# Exploring a minibinder's interface with antitoxin HicB

The target is the bacterial antitoxin HicB: MLAYKIQTTPDDNGTFLVTCPDLPEVTTYGEDGPSVLSNAVSAIEEAIAARIAEGAEIPTPALKAGDSVARLPALTAVKTLLYMALKAQGMSRAELARRLGWHREQVDRLFRLDHASRLDQLEAAFDALGRTLDVRVLEAA

The starting binder has 63 residues: MIEIGVKRGKNVKVYAKLRNKDGKRAYMFVILKPLSLVSEEEIEEAIEKLLKKAEKVLEKKLN

Here is the predicted structure of the unmutated complex.
């Protein structure tokens, strides 16, 4: 699970302004609770995609008990965590491709959040980084 | 500067990418409905609402 804290404040016209402290470029709005949450998730995904495209770091969420959070969709979360692991180890995409025996394009697709990557490829990439992708199903909050 | 656009994926999303003269950025996204369920008129209306909100954010948050 990957989730970032969001903050909502009342704004004009019955709308709510939504921000994300860990990703300051995220500023959006919604008209009700569901739209606040879905719009926040989309803005966070775009911010992450932009940072990945720039080779920038993705911050680890700074969560506290009781925070309002935007949980990222599972595929986005796995891809973001893979990027963070690659970045933390200082490994290039070329080296990852070499370890997997893949063409560079196959690795690049893993880091495109809008690409529907196969789970077995994501697992193989984590294995090549010395990591294990562990999947759990939790009760709905 | 405000860049407005539409992404037509599974759901239609309208977005604004803001940048002030100091280079600070903000991303705004509004999710509509799946493409088969949203009209072009709804998209145009969402863009107009988004632009007005983006102008306020640029002025108030990024200046």
């Amino acid at each position: 699970m990957l989730a970032y804290k969001i903050q909502t404040t009342p704004d004009d016209n019955g709308t709510f302004l939504v921000t994300c402290p860990d990703l300051p470029e995220v500023t959006t709005y919604g008209e009700d609770g569901p739209s606040v949450l879905s719009n926040a998730v989309s803005a966070i995904e775009e911010a992450i995609a932009a940072r990945i495209a720039e080779g920038a770091e993705i911050p680890t969420p700074a969560l506290k008990a009781g925070d309002s959070v935007a949980r990222l969709p599972a595929l986005t979360a796995v891809k973001t965590l893979l990027y963070m692991a690659l970045k933390a180890q200082g490994m290039s995409r070329a080296e990852l491709a070499r370890r997997l025996g893949w063409h560079r394009e196959q690795v690049d697709r893993l880091f495109r959040l809008d690409h529907a990557s196969r789970l077995d490829q994501l697992e193989a990439a984590f294995d090549a980084l010395g990591r294990t992708l562990d999947v759990r199903v939790l009760e709905a909050a | 500067m405000i860049e407005i656009g539409v992404k037509r994926g599974k759901n239609v999303k309208v977005y604004a990418k803001l940048r002030n003269k100091d280079g600070k950025r903000a991303y705004m996204f509004v999710i509509l409905k799946p493409l088969s369920l949203v009209s072009e008129e709804e998209i145009e209306e969402a863009i107009e609402k988004l632009l007005k909100k983006a102008e306020k954010v640029l002025e108030k948050k990024l200046n």

The site on HicB combines an exposed strand edge around Thr27 to Tyr29, a helix face running from Ser38 to Glu54, and the acidic pair Asp11 and Asp12. The binder's third strand pairs with that edge, while its helix reaches toward the acidic pair. All structures here are modeled, so read every effect on binding as a prediction.

Each candidate carries one or two swaps in the binder and is compared with the reference, the best design so far. Swaps carry forward only when a candidate becomes the reference.

## The paired strand and the binder helix

What does p.Ala26Ser/p.Lys49Ala do?

Result: Affinity is expected to stay about the same. Binder Ala26 only grazes target Glu25 and Thr27, whereas serine hydrogen-bonds to the Glu25 backbone and to Thr27. Binder position 49 brushes target Tyr29 either way. The new bonds may merely replace bonds to water.

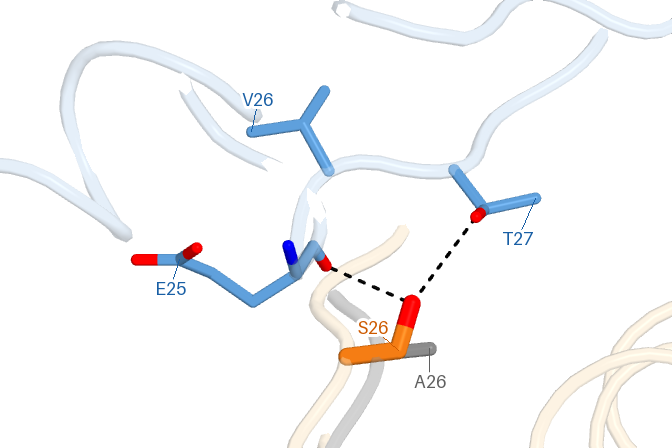
Binder p.Ala26Ser beside target Glu25, Val26 and Thr27, with the old side chain gray, the new one orange and target residues blue. Here and below, any dashes link polar atoms that lie close in one sampled model; some don't hold up in repeat predictions, and the text doesn't count them.

How does p.Lys53Arg, which keeps the positive charge, fare?

Result: It is expected to hurt. Binder Lys53 forms salt bridges with target Asp11 and Asp12, hydrogen-bonds to Thr15, and lies against Thr15 and Tyr29. The arginine candidate cannot be placed reliably, so perhaps its broad, flat tip fits this niche poorly.

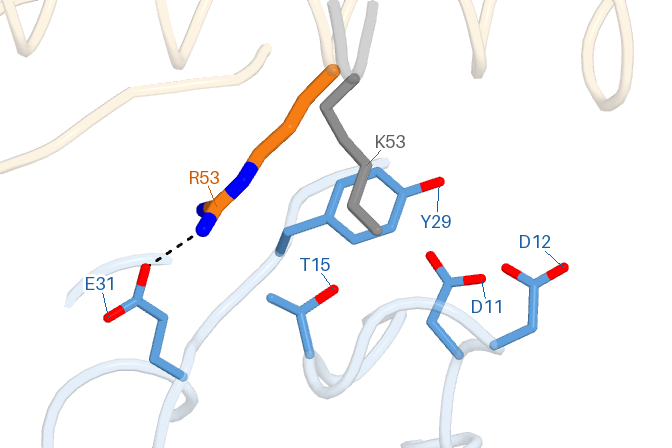
Binder p.Lys53Arg among target Asp11, Asp12, Thr15 and Tyr29.

What about the larger side chains of p.Val30Ile/p.Leu50Tyr?

Result: The pair is predicted to destabilize the complex. In the reference, binder Val30 rests on target Tyr29 and binder Leu50 just reaches it. The candidate's placement is uncertain. Crowding around that ring is plausible, though either swap could be responsible.

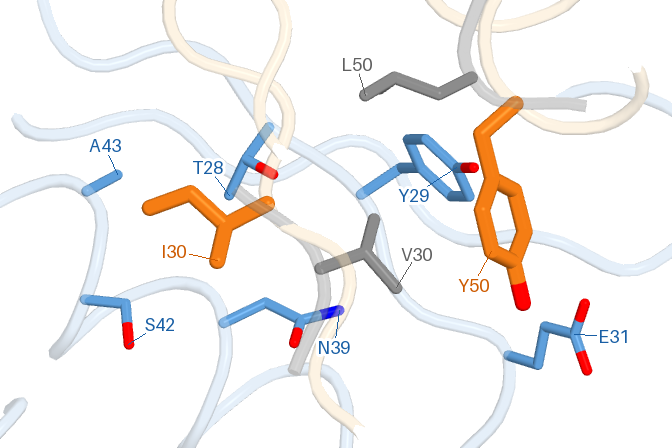
Binder p.Val30Ile/p.Leu50Tyr overlaid on the reference pose, near target Thr28, Tyr29, Glu31 and Asn39.

What follows from p.Lys7Tyr/p.Ala26Lys?

Result: These swaps are expected to reduce affinity sharply. Tyrosine cannot keep binder Lys7's salt bridge to target Glu46, and lysine puts a long chain where alanine skimmed target Glu25 and Thr27. No dependable arrangement emerges. Since serine was tolerated at 26, size may be part of the problem.

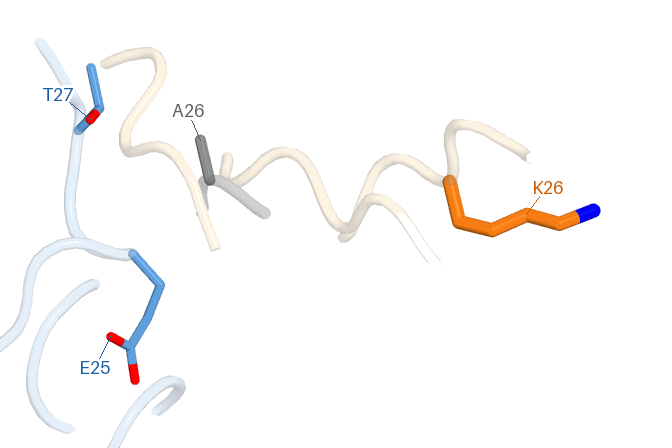
Binder p.Ala26Lys overlaid on the reference pose, beside target Glu25 and Thr27.

How do the tyrosines of p.Arg25Tyr/p.Phe29Tyr affect the strand?

Result: Together they are expected to hurt. Binder Arg25 pairs with target Glu54, and binder Phe29 sits against target Ser42, Ala43 and Glu46. The candidate has no trustworthy pose, but losing a charge pair or burying a hydroxyl could each be costly.

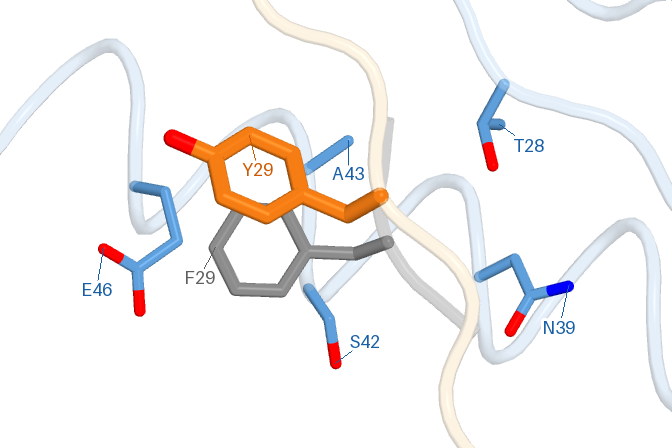
Binder p.Phe29Tyr with target Thr28, Ser42, Ala43 and Glu46.

What happens with p.Ile31Pro/p.Lys53Met?

Result: This combination is expected to reduce affinity. Binder Ile31 touches target Ser38 and Ser42, and its backbone hydrogen-bonds to Asn39. Proline lacks a backbone NH and often distorts strands, while methionine cannot form salt bridges with target Asp11 and Asp12. Either might explain the loss, as the new contacts are unresolved.

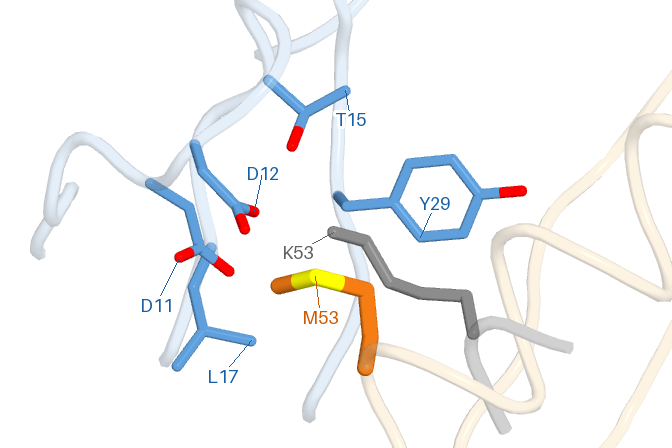
Binder p.Lys53Met near target Asp11, Asp12, Thr15 and Tyr29.

What if position 29 shrinks, through p.Phe29Val?

Result: The swap is expected to enhance affinity, and this candidate becomes the reference. Valine keeps the backbone hydrogen bond to target Thr28 and the packing against Ser42 and Ala43. Its contact with target Glu46 disappears, as does binder Lys7's salt bridge to that residue. A compact, strand-favoring side chain may sit more comfortably against the target helix than an aromatic ring.

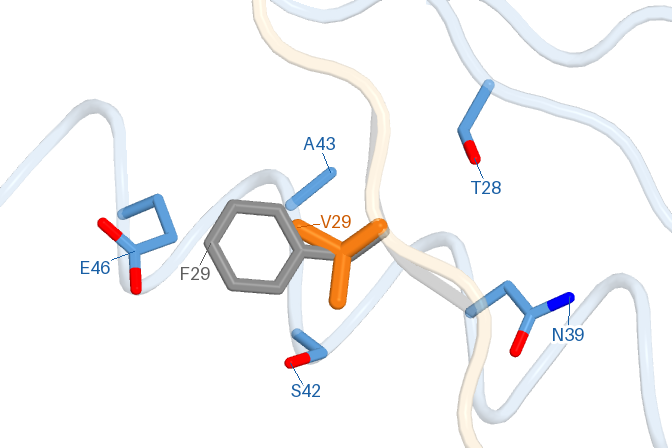
Binder p.Phe29Val facing target Thr28, Ser42, Ala43 and Glu46.

## The charged flanks and the target's sheet

Does p.Met1Asp/p.Arg25Lys change anything?

Result: Little change in affinity is predicted. Binder Lys25 preserves arginine's salt bridge to target Glu54, suggesting that either positive residue serves. Position 1 makes no lasting target contact in either form. A salt bridge from binder Lys17 to target Glu46 appears without evident benefit.

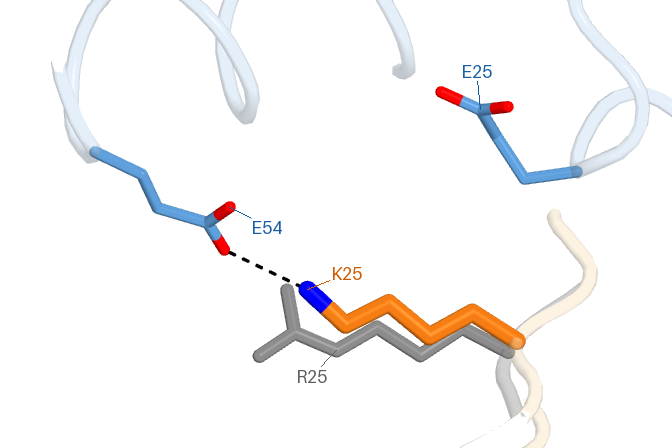
Binder p.Arg25Lys near target Glu25 and Glu54.

And how does p.Arg25Lys/p.Lys49Ile compare?

Result: It is predicted to destabilize the complex. The bridge to target Glu54 again survives. In this reference, however, binder Lys49 pairs with target Glu31, and isoleucine trades that for packing on Tyr29. That trade is the likelier cause: when alanine was tolerated at 49, there was no such bridge to lose.

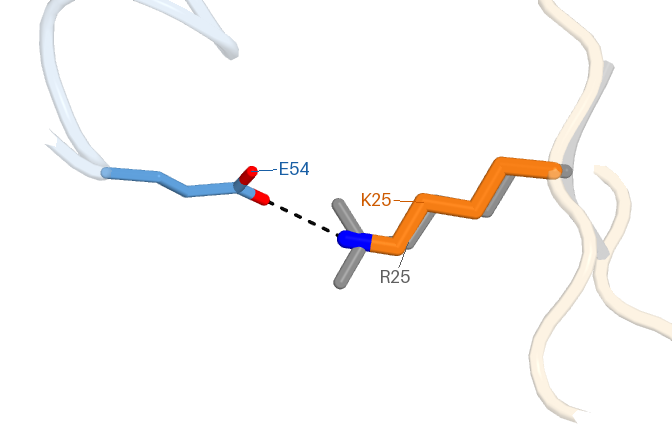
Binder p.Arg25Lys opposite target Glu54.

What comes of p.Leu50Trp/p.Lys61Asn in the binder helix?

Result: The pair is expected to hurt badly. Binder Leu50 lies at the fringe of target Tyr29, and binder Lys61 leans on target Thr27. The candidate's binding geometry is unclear. Tryptophan may be too bulky, or asparagine too short.

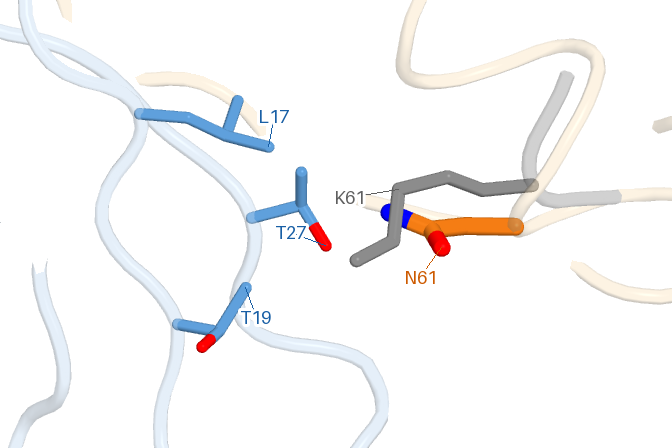
Binder p.Lys61Asn overlaid on the reference pose, near target Leu17, Thr19 and Thr27.

How does the complex respond to p.Met28His?

Result: This single swap is predicted to destabilize it severely. Binder Met28 stretches across target Thr27, Thr28 and Tyr29, and with histidine no reliable pose is found. A rigid, polar ring probably cannot follow that surface as flexible, nonpolar methionine does.

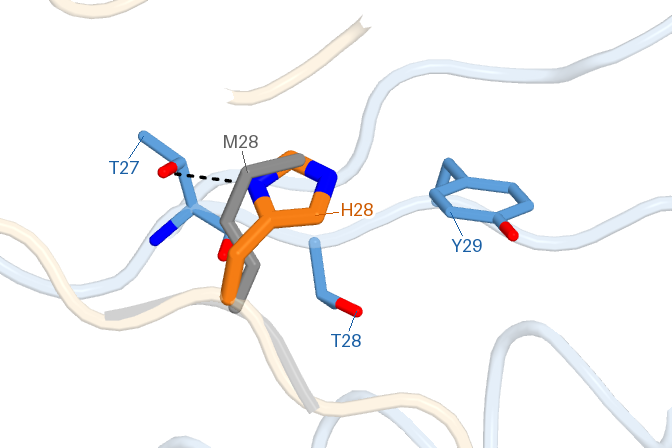
Binder p.Met28His against target Thr27, Thr28 and Tyr29.

## The target helix and the binder's periphery

What is the effect of p.Ile31Asn/p.Ser36Asp?

Result: It is expected to enhance affinity greatly, and both swaps enter the reference. Where isoleucine lay against target Ser38 and Ser42, binder Asn31 hydrogen-bonds to Ser38, Asn39 and Ser42, and keeps its backbone bond to Asn39. Binder position 36 has no steady contact before or after. Elsewhere, binder Lys17 gains a bridge to target Glu46, and binder Lys13 loses a hydrogen bond to target Ser42. An amide seems well matched to this polar patch, although the two swaps are not separated here.

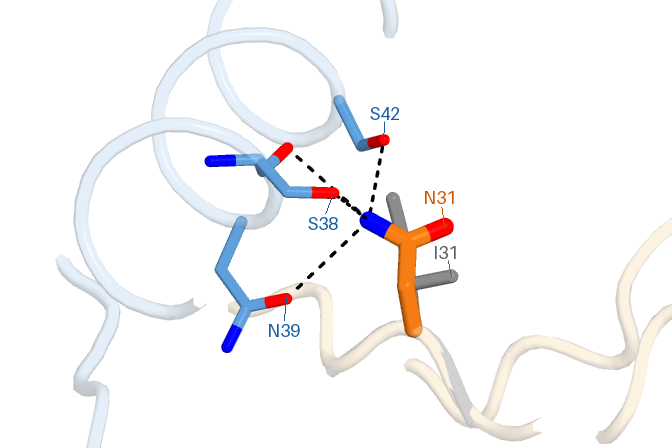
Binder p.Ile31Asn beside target Ser38, Asn39 and Ser42.

Does adding a charge with p.Ile47Lys matter?

Result: The swap is expected to be roughly neutral. Neither side chain at this binder helix position holds a contact with HicB.

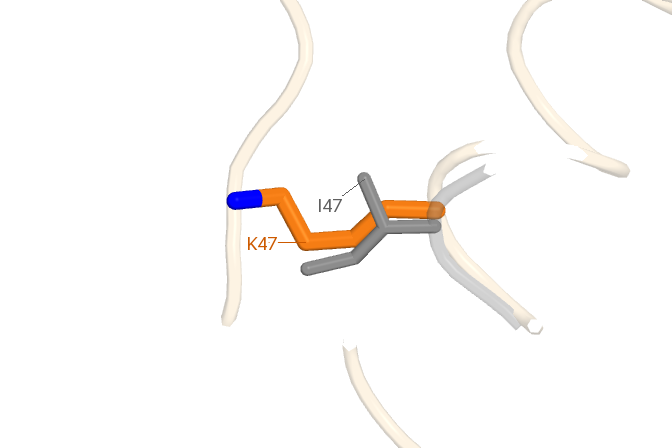
Binder p.Ile47Lys, with no target residue close enough to draw.

What about p.Asn11Tyr on the binder's second strand?

Result: Predicted affinity is essentially unchanged. Tyrosine offers more surface than asparagine, but neither engages the target consistently.

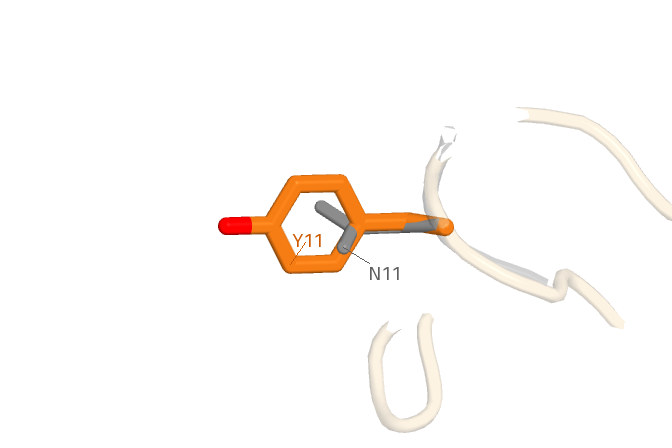
Binder p.Asn11Tyr, with no target residue in drawing range.

How does p.Asn31Lys/p.Asp36Ser fare?

Result: These swaps are expected to reduce affinity. Binder Lys31 keeps only the backbone bond to target Asn39, losing asparagine's other bonds to Ser38, Asn39 and Ser42. Binder position 36, a serine again, still has no steady partner, so the lost network is the more likely explanation.

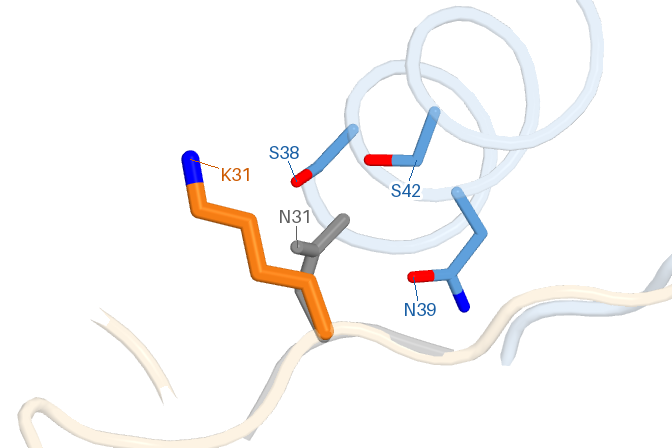
Binder p.Asn31Lys near target Ser38, Asn39 and Ser42.

What do the charge changes in p.Arg19Glu/p.Ile47Lys bring?

Result: They are expected neither to help nor to hurt appreciably. Both binder positions lack persistent target contacts before and after, which may be why even a charge reversal is tolerated.

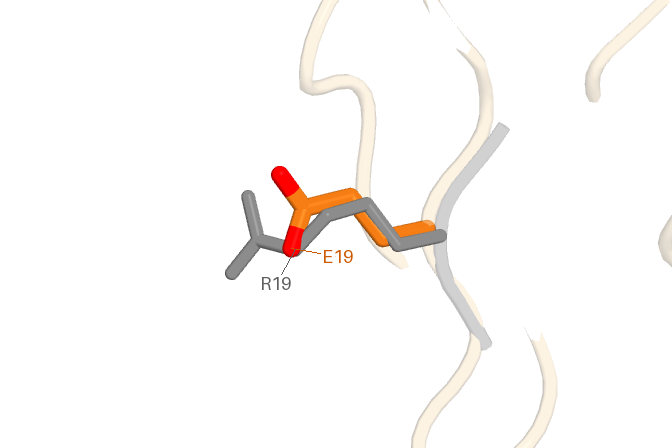
Binder p.Arg19Glu, with no target residue near enough to show.

And what happens with p.Ile47Lys/p.Leu58Tyr?

Result: The pair is predicted to stabilize the complex and joins the reference. Neither position contacts HicB steadily, before or after, but binder Lys61 gains a hydrogen bond to target Thr27. Because Lys47 alone was neutral, Tyr58 appears to matter, by itself or in combination. The effect may be indirect, and the contacts do not establish how it arises.

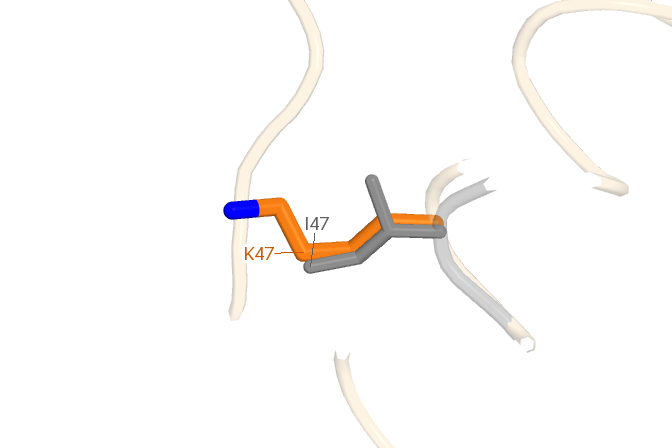
Binder p.Ile47Lys, shown without target residues because none is close enough.

## Around target Tyr29 and Asn39

What does p.Val30Asn/p.Val57Tyr do?

Result: It is expected to reduce affinity steeply. Binder Asn30 still touches target Tyr29 and adds hydrogen bonds to Tyr29 and Asn39, while binder Tyr57 rests on target Thr27 as valine did. Yet binder Met28 loses its packing on target Tyr29, and binder Lys61 its bond to target Thr27. The added bonds apparently fail to make up for disturbed neighbors.

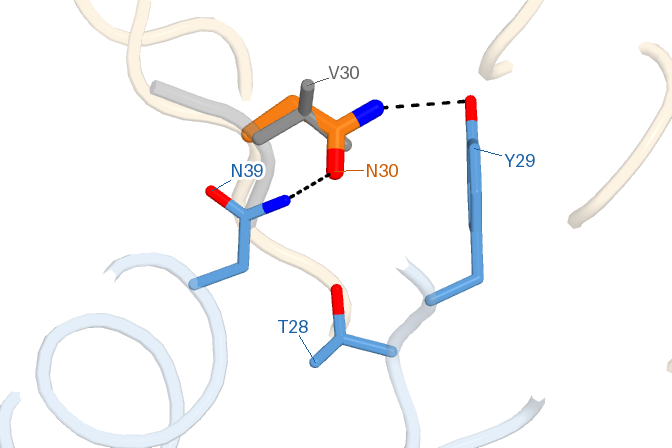
Binder p.Val30Asn with target Thr28, Tyr29 and Asn39.

What is the outcome of p.Met1Asp/p.Asn31Lys?

Result: This candidate is expected to hurt. Binder Lys31 again retains just the backbone bond to target Asn39, giving up asparagine's other bonds to Ser38, Asn39 and Ser42. Binder Asp1 has no steady contact and was tolerated earlier, and Asp36 stays in place, which strengthens the case that position 31 is responsible.

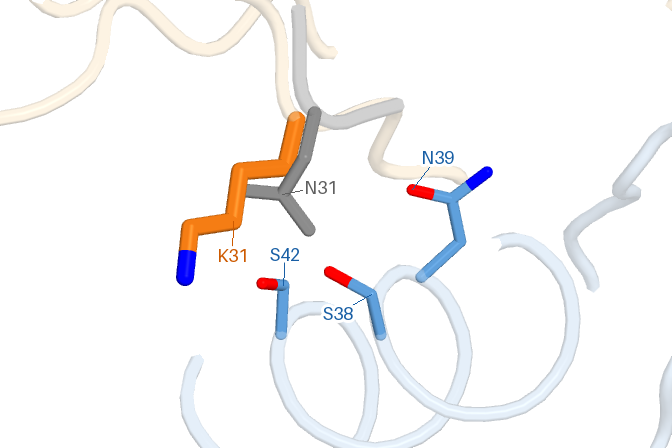
Binder p.Asn31Lys facing target Ser38, Asn39 and Ser42.

## The whole interface

The best design carries p.Phe29Val/p.Ile31Asn/p.Ser36Asp/p.Ile47Lys/p.Leu58Tyr. Its interface is modeled with confidence, and it is predicted to bind far better than the starting binder.

Its sequence is: MIEIGVKRGKNVKVYAKLRNKDGKRAYMVVNLKPLDLVSEEEIEEAKEKLLKKAEKVYEKKLN

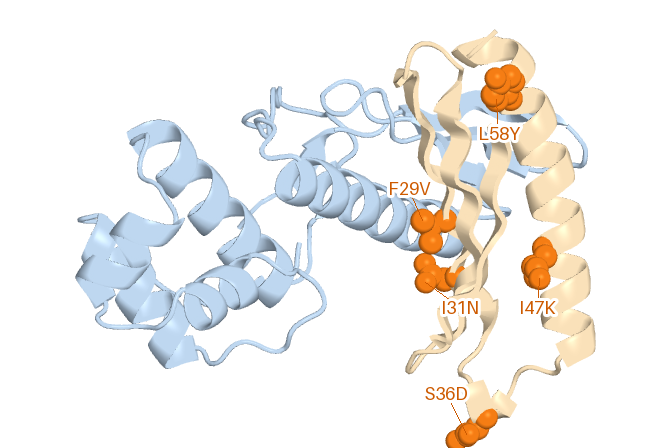
The final complex, with HicB pale blue, the binder pale orange and side chains that differ from the start as orange spheres.

The predictions favor a binder strand paired with HicB's exposed edge. Binder Tyr27 supplies backbone bonds to target Glu25 and Thr27 and lies against Glu46, Ala47 and Ala50. Along the rest of that binder strand, the preferred side chains are flexible, nonpolar methionine at 28, compact valines at 29 and 30, and asparagine at 31 to hydrogen-bond with target Ser38, Asn39 and Ser42.

Around this core, the models favor positive charges facing the target's acids: binder Lys17 at Glu46, arginine or lysine at 25 opposite Glu54, Lys49 at Glu31, and Lys53 and Lys56 at Asp11 and Asp12. Binder Val57 and Lys61 meet target Thr27, and Tyr58, alongside Lys47, seems to help indirectly.

In the binder, the predictions argue against histidine at 28, arginine at 53 and probably lysine at 31. Paired swaps also suggest avoiding proline in the strand and extra bulk at 26, 30, 50 or 57. Additional hydrogen bonds do not guarantee a predicted gain, especially when nearby packing is lost.